Engineer: The target is an NlpC/P60 domain-containing protein from Gammaproteobacteria: MAHWSEKYVGLPYVEGEMDCAGLAREVQRREFGRVIDLPSERAPGLRGLHRQIEALKTTYATPTGSPQDGDGVLMVSRGALDHIGIYCDIGGEPWVLHAMRGCAQVCLHRLRDLDGLNLTVEGFYQWLEN

The starting nanobody, numbered sequentially along the chain, is: QVQLQESGGGLVQAGGSLRLSCAASAALSSFFIVGWYRQAPGKERAAAAAASNSGTTFAADSVKGRFTISRDNAKNTVYLQMNSLKPEDTAVYYCAAIDNDDPIRVYWGQGTQVTVSS

Folding the sequences together gives this model.
């Protein structure tokens, strides 16, 4: 049985268009009927992006210890918040759907495989509906 | 329905260059993103390069600095200039276009073979 995430896999990564924020907005709108107003523009530099993500996670989401399909996955690279993905429960196994620069496209990875991508999960977030 | 037709593939020696063309049956302004994907033997199809309607381009790390995507809106044609080709670039190359109004709708070409010999 096909999971809803499969339709997004392979979409090309283009910063400001189909990036982590763009993917999150489209998935929430299309699959879950939610409007989340994530900014399209990334703050410059690693420190700027980190501060931007910190501000956004309290505005649009609340932490959860029990993530469900569609919830946000916040990830850290090189000690800073870097990357947002979408939690996917596929056959009872946790996966993340994310627009990843290193893949040049939207990718689907098991959470347990993220270390091989130099990513660690900071936490899971339930989106706040506007 | 949108049709995409690739051309320009072939056999080339390592270090050589090729220019792939993708003719679209619709104006390129109808597409949010146009791009080139490739499928090497035994591997999944993966994005190589992409360009947005706003002019932002992206290239996968494996081809960055060697491959350049461009558009000719007057001819409804997307190009991939491939320089410094390596045997690992051997693949079927597919043109792809993302619908401007539905960003999960992807139109695909039939593919063109590029073979790089050592």
């Amino acid at each position: 049985m096909a999971h809803w995430s499969e339709k997004y896999v392979g979409l090309p990564y283009v910063e400001g268009e189909m990036d982590c924020a763009g993917l999150a907005r489209e998935v929430q709108r299309r699959e879950f009927g939610r409007v989340i107003d994530l900014p399209s523009e990334r703050a410059p530099g690693l420190r700027g992006l980190h501060r931007q993500i910190e501000a956004l996670k309290t505005t649009y989401a609340t932490p959860t210890g029990s993530p469900q399909d569609g919830d946000g996955v916040l990830m850290v690279s090189r000690g800073a918040l870097d990357h947002i993905g979408i939690y996917c429960d596929i056959g009872g196994e946790p996966w993340v759907l994310h627009a990843m620069r290193g893949c040049a496209q939207v990718c689907l990875h098991r959470l347990r495989d993220l270390d091989g991508l130099n990513l660690t999960v900071e936490g899971f977030y339930q989106w706040l509906e506007n | 329905q949108v049709q995409l037709q690739e051309s320009g593939g072939g056999l080339v020696q390592a270090g050589g260059s090729l220019r792939l063309s993708c003719a679209a049956s619709a104006a390129l302004s109808s597409f949010f993103i146009v791009g080139w994907y490739r499928q090497a033997p035994g591997k999944e199809r993966a994005a190589a390069a992409a360009a947005s309607n706003s002019g932002t381009t992206f290239a996968a790390d494996s081809v960055k600095g060697r491959f350049t995507i461009s558009r000719d809106n007057a001819k409804n044609t997307v190009y991939l200039q491939m320089n410094s080709l390596k045997p690992e670039d051997t693949a079927v190359y597919y043109c792809a276009a993302i619908d401007n109004d539905d960003p999960i709708r992807v139109y695909w070409g039939q593919g063109t073979q590029v073979t790089v010999s050592s």

Analyst: Every structure and outcome here is a computed prediction, and none comes from a binding measurement.

Engineer: Round one is S52N, in the binder's CDR2, where the serine rests against the target's E17. What happens?

Analyst: The modelled interface deteriorates sharply, and the nanobody has no reliable placement on the target. Asparagine is still polar but takes more room, so the fit beside E17 may be tight.

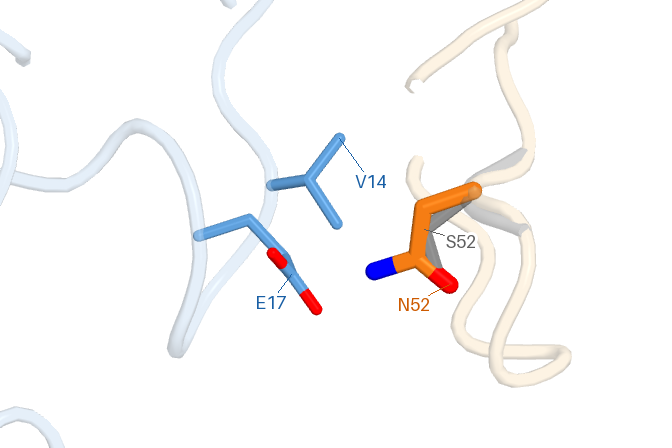
S52N overlaid on the earlier pose near V14 and E17, with the old side chain gray, the new one orange and target residues blue. Only one of the repeated predictions is pictured each time, with dashes for its possible hydrogen bonds; the description keeps to bonds found in a majority of the models.

Engineer: What about I33A in CDR1? The isoleucine lies against the target's P12 and V14.

Analyst: It is predicted to be tolerated, with no real change, so the starting design remains the reference. Alanine only grazes those two residues, and binder Y37, S52 and T56 lose packing. New contacts from binder A47, F58 and D61 may compensate.

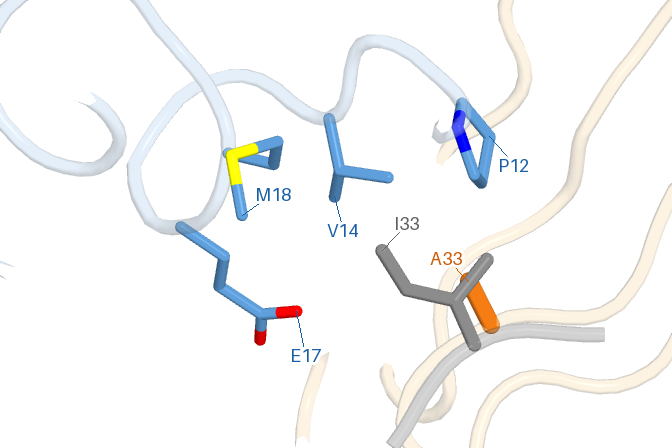
I33A with target P12, V14, E17 and M18.

Engineer: In CDR3, I104 sits against the target's K7, Y8 and R30. How does I104L fare?

Analyst: It is a poorer predicted binder, with no dependable pose. Leucine is the same size and similarly hydrophobic, but branches farther from the backbone, which suggests that shape matters against this helical surface.

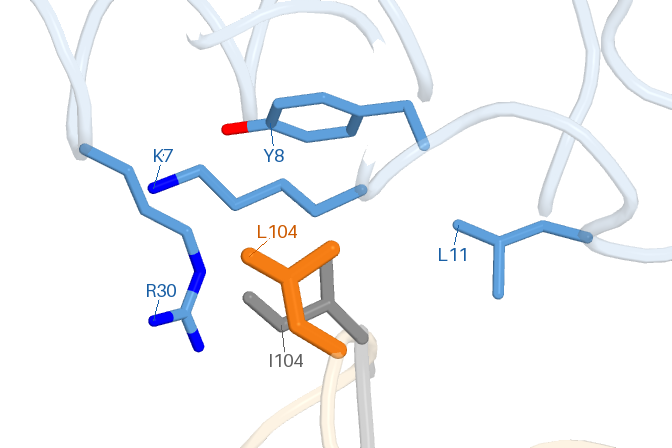
I104L with target K7, Y8, L11 and R30.

Engineer: Next is S54D in CDR2, where the serine only brushes the target's E17.

Analyst: That is predicted to be severely damaging, and the complex has no convincing arrangement. A likely cause is repulsion between the added negative charge and the glutamate.

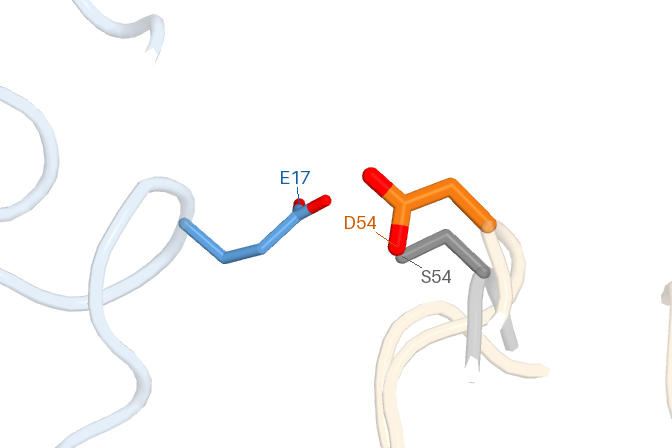
S54D with target E17.

Engineer: T56, also in CDR2, leans on the target's V14. What does T56W do?

Analyst: It makes a much poorer predicted binder, whose position on the target is uncertain. Tryptophan could in principle cover a valine well, but its broad, rigid rings may not fit here.

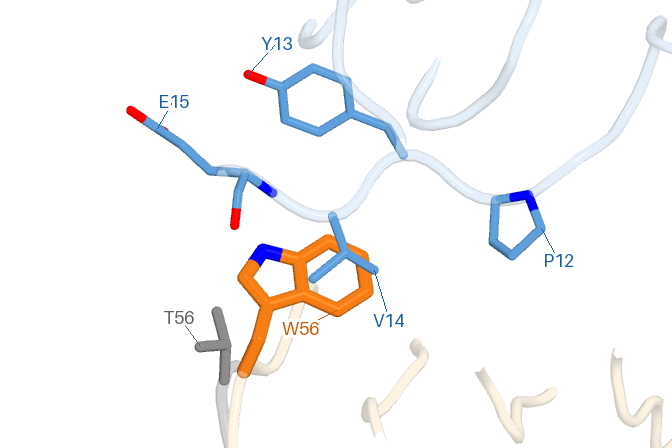
T56W overlaid on the earlier pose near target P12, Y13, V14 and E15.

Engineer: And S52W, replacing the serine that meets the target's E17?

Analyst: The modelled interface deteriorates greatly, leaving no trustworthy pose. Tryptophan is far larger than asparagine, so this fits the idea of limited space.

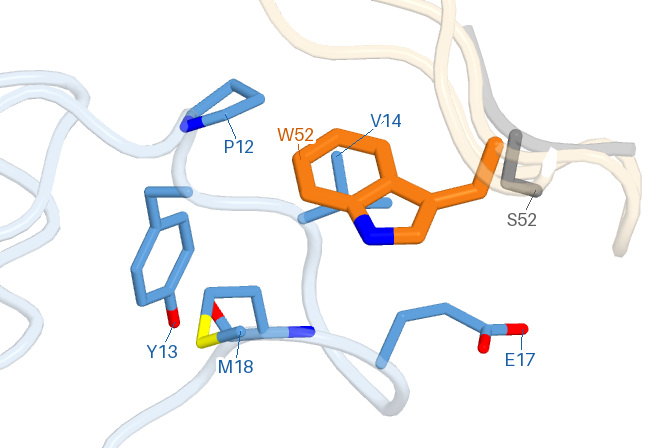
S52W overlaid on the earlier pose near target V14, E17 and M18.

Engineer: How about S52H, at that same contact with E17?

Analyst: Histidine is predicted to be highly damaging too, again without a settled pose. It could donate a hydrogen bond to glutamate, as could asparagine and tryptophan. All three are bigger than serine, so size seems the common problem.

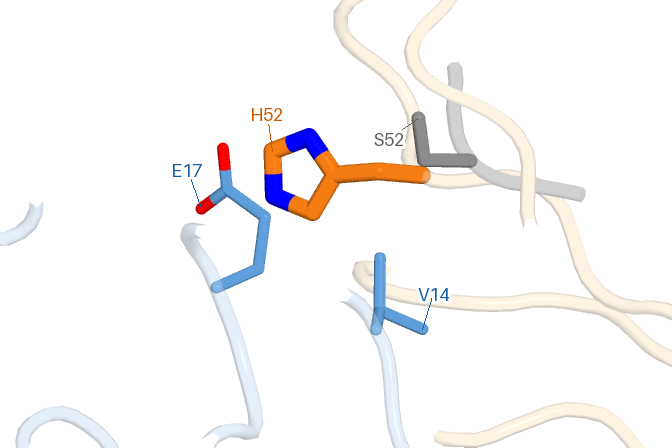
S52H with target V14 and E17.

Engineer: Back in CDR3, I104M changes the isoleucine that contacts the target's K7, Y8 and R30.

Analyst: The result is a far poorer predicted binder that cannot be placed with confidence. Methionine is flexible and unbranched. Taken with leucine, it implies that hydrophobicity is not enough, and that isoleucine's branch close to the backbone supports the fit.

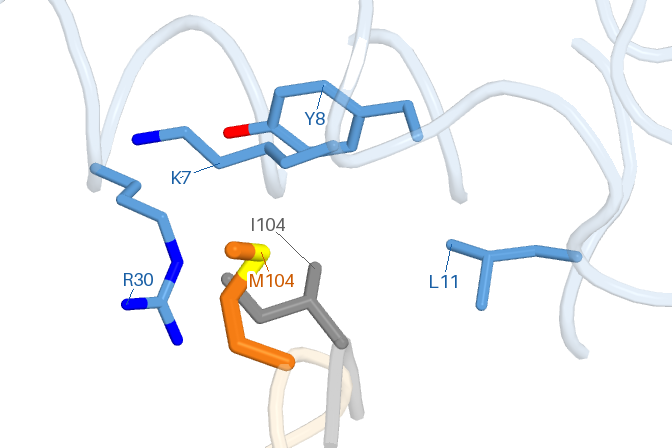
I104M overlaid on the earlier pose near target K7, Y8, L11 and R30.

Engineer: F58 in CDR2 lies against the target's Y13, R101 and A104. What comes of F58D?

Analyst: The modelled interface improves, and this design becomes the reference. D58 forms a salt bridge with R101, accepts a hydrogen bond from the backbone of E15, and touches Y13 and V14. These polar bonds probably outweigh losing the ring and approaching E15's negative side chain. In the framework, binder D61 gains a backbone-to-backbone hydrogen bond with target G102, and binder A47 gains packing against target Q105.

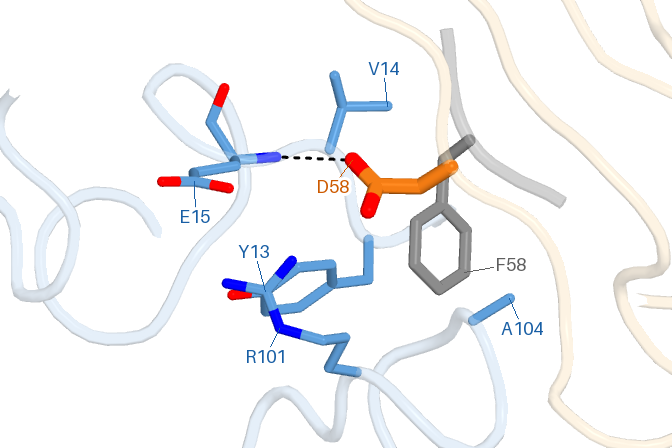
F58D with target Y13, V14, E15, R101 and A104.

Engineer: With D58 in place, the next round is T56K, replacing the threonine that rests on the target's V14.

Analyst: This substitution is predicted to be advantageous and joins F58D in the reference. The lysine only skims V14 and E15, but binder S52 and S54 now both hydrogen-bond to target E17, so the benefit may be indirect. Unlike tryptophan, lysine can bend out of the way, and its positive charge may suit this acidic loop.

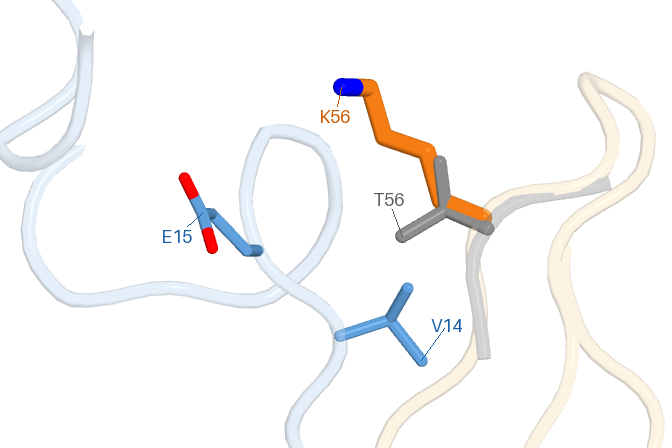
T56K with target V14 and E15.

Engineer: What about A59I in CDR2? The alanine makes only glancing contact with the target's R101 and A104.

Analyst: The modelled interface deteriorates badly. I59 just reaches target G102. Binder D58 gains a hydrogen bond to the G102 backbone, but loses its bond to E15 and its contact with Y13, while binder S52 loses its bond to E17. The extra bulk seems to shift CDR2 out of register, despite some new packing elsewhere.

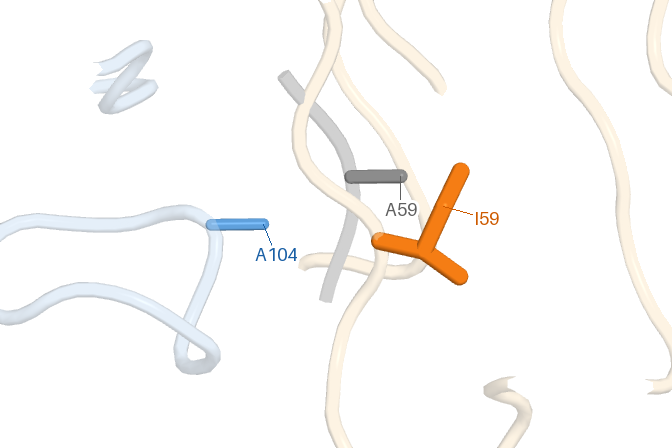
A59I with target A104.

Engineer: N100, in CDR3, has no consistent contact with the target. How does N100D turn out?

Analyst: It is predicted to be very damaging. D100 makes a salt bridge with the target's R30, but also comes near the negative E26. A few packing contacts appear, while the hydrogen bonds from binder S52 to E17 and binder D61 to G102 disappear. The nanobody appears to shift at a cost the new bridge cannot repay.

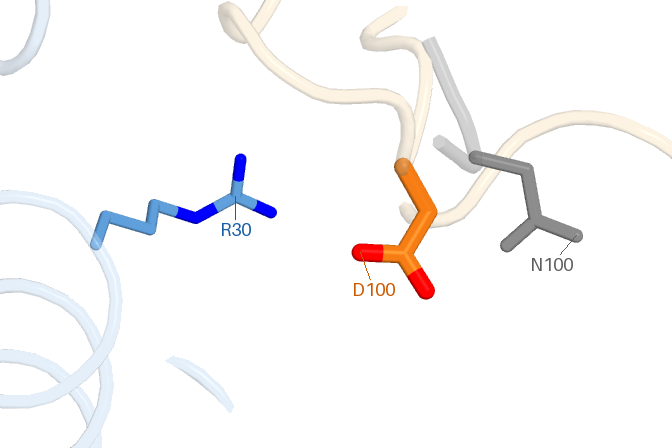
N100D with target R30, the old binder overlaid on the new pose.

Engineer: D102 in CDR3 forms a salt bridge with the target's R30. What about D102P?

Analyst: Proline is predicted to be tolerated, with about the same result as the reference, and is not carried forward. It lies against R30 without the charge pairing. Binder F32 picks up target M18 and E26, while binder I33 loses P12 and binder D61 loses its bond to G102. The gains and losses may roughly cancel.

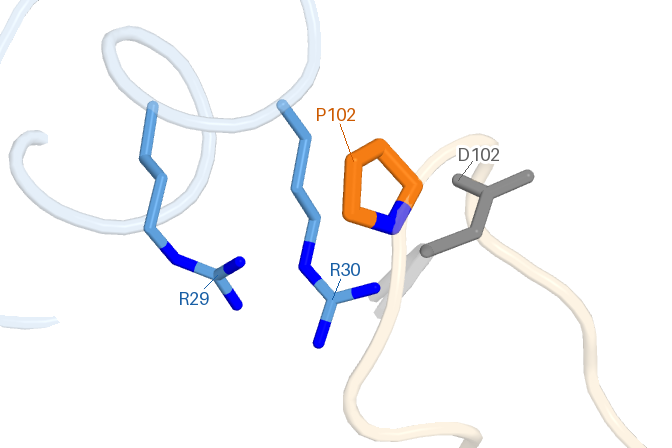
D102P with target R29 and R30, the old binder overlaid on the new pose.

Engineer: Next door, the binder's P103 rests on the target's E26. What does P103S do?

Analyst: It gives a poorer predicted binder. Serine leaves E26 and only brushes target K7 and R30. Binder A47 trades its packing on A104 and Q105 for P12, and the bond from binder D61 to G102 goes. Proline probably provides both a contact surface and a restraint on the loop's shape.

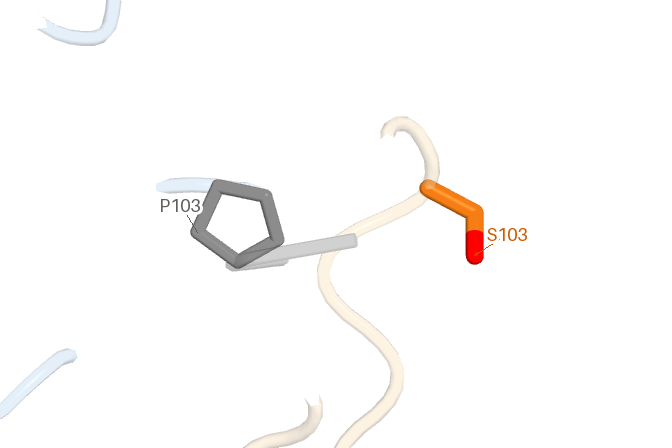
P103S, the old binder overlaid on the new pose, with no target residue near enough to draw.

Engineer: And D102L, replacing the aspartate paired with the target's R30?

Analyst: The modelled interface deteriorates. Leucine lies against R30 with no salt bridge, binder A47 loses packing on A104 and Q105, and binder D61 loses its bond to G102. Proline causes similar changes, so the contacts do not clearly explain the difference. Its rigidity may offset the lost bridge in a way leucine cannot.

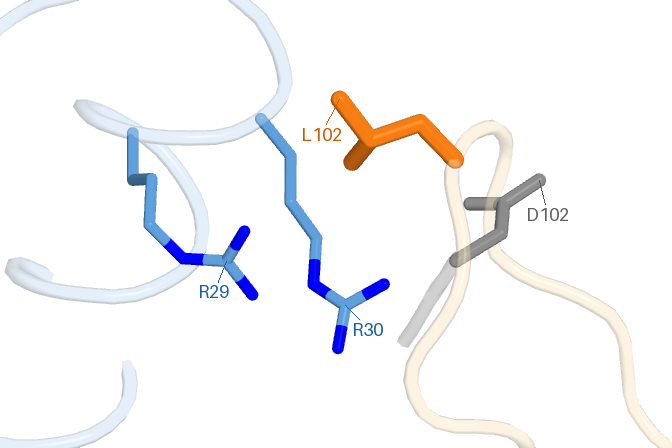
D102L with target R29 and R30, the old binder overlaid on the new pose.

Engineer: Which design comes out best overall?

Analyst: The one carrying F58D and T56K. It is a far better predicted binder than the starting nanobody, though confidence in its modelled interface is only moderate.

Its sequence is: QVQLQESGGGLVQAGGSLRLSCAASAALSSFFIVGWYRQAPGKERAAAAAASNSGKTDAADSVKGRFTISRDNAKNTVYLQMNSLKPEDTAVYYCAAIDNDDPIRVYWGQGTQVTVSS

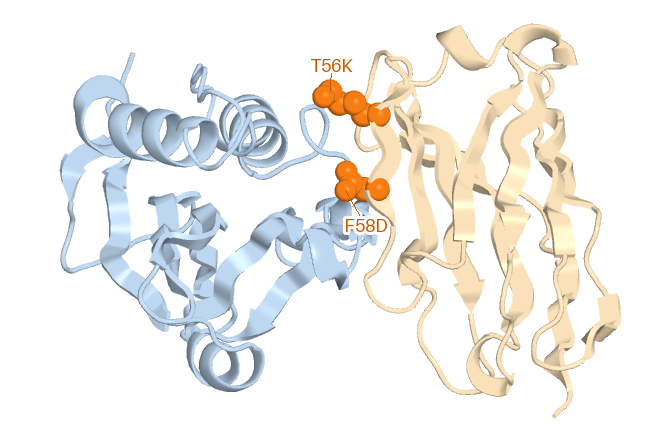
The final complex, with the target pale blue, the binder pale orange and the side chains changed by F58D and T56K as orange spheres.

Engineer: So what does this target want from a binder?

Analyst: The predictions favor a CDR2 matched to the target's Y13 to E17 loop and to R101. That means aspartate at binder position 58, pairing with R101 and the E15 backbone, and small serines at 52 and 54, hydrogen-bonding to E17. Flexible, positive lysine suits 56, and a small residue suits 59.

In CDR3, they favor isoleucine at 104 against the target's K7, Y8 and R30, and proline at 103 against E26. Position 102 takes either aspartate or proline beside R30.

Binder Y37, A47 and D61 add hydrogen bonds to the target's backbone at G10, Q105 and G102. Binder F32 meets E17, and I33 and I98 cover P12. Of these supporting positions only 33 is varied, and it tolerates alanine.

The changes to avoid, on these predictions, are extra bulk at 52 or 59, tryptophan at 56, negative charge at 54 or 100, leucine at 102, serine at 103, and even similar hydrophobic replacements at 104. A new salt bridge appears to pay only when the surrounding hydrogen bonds survive.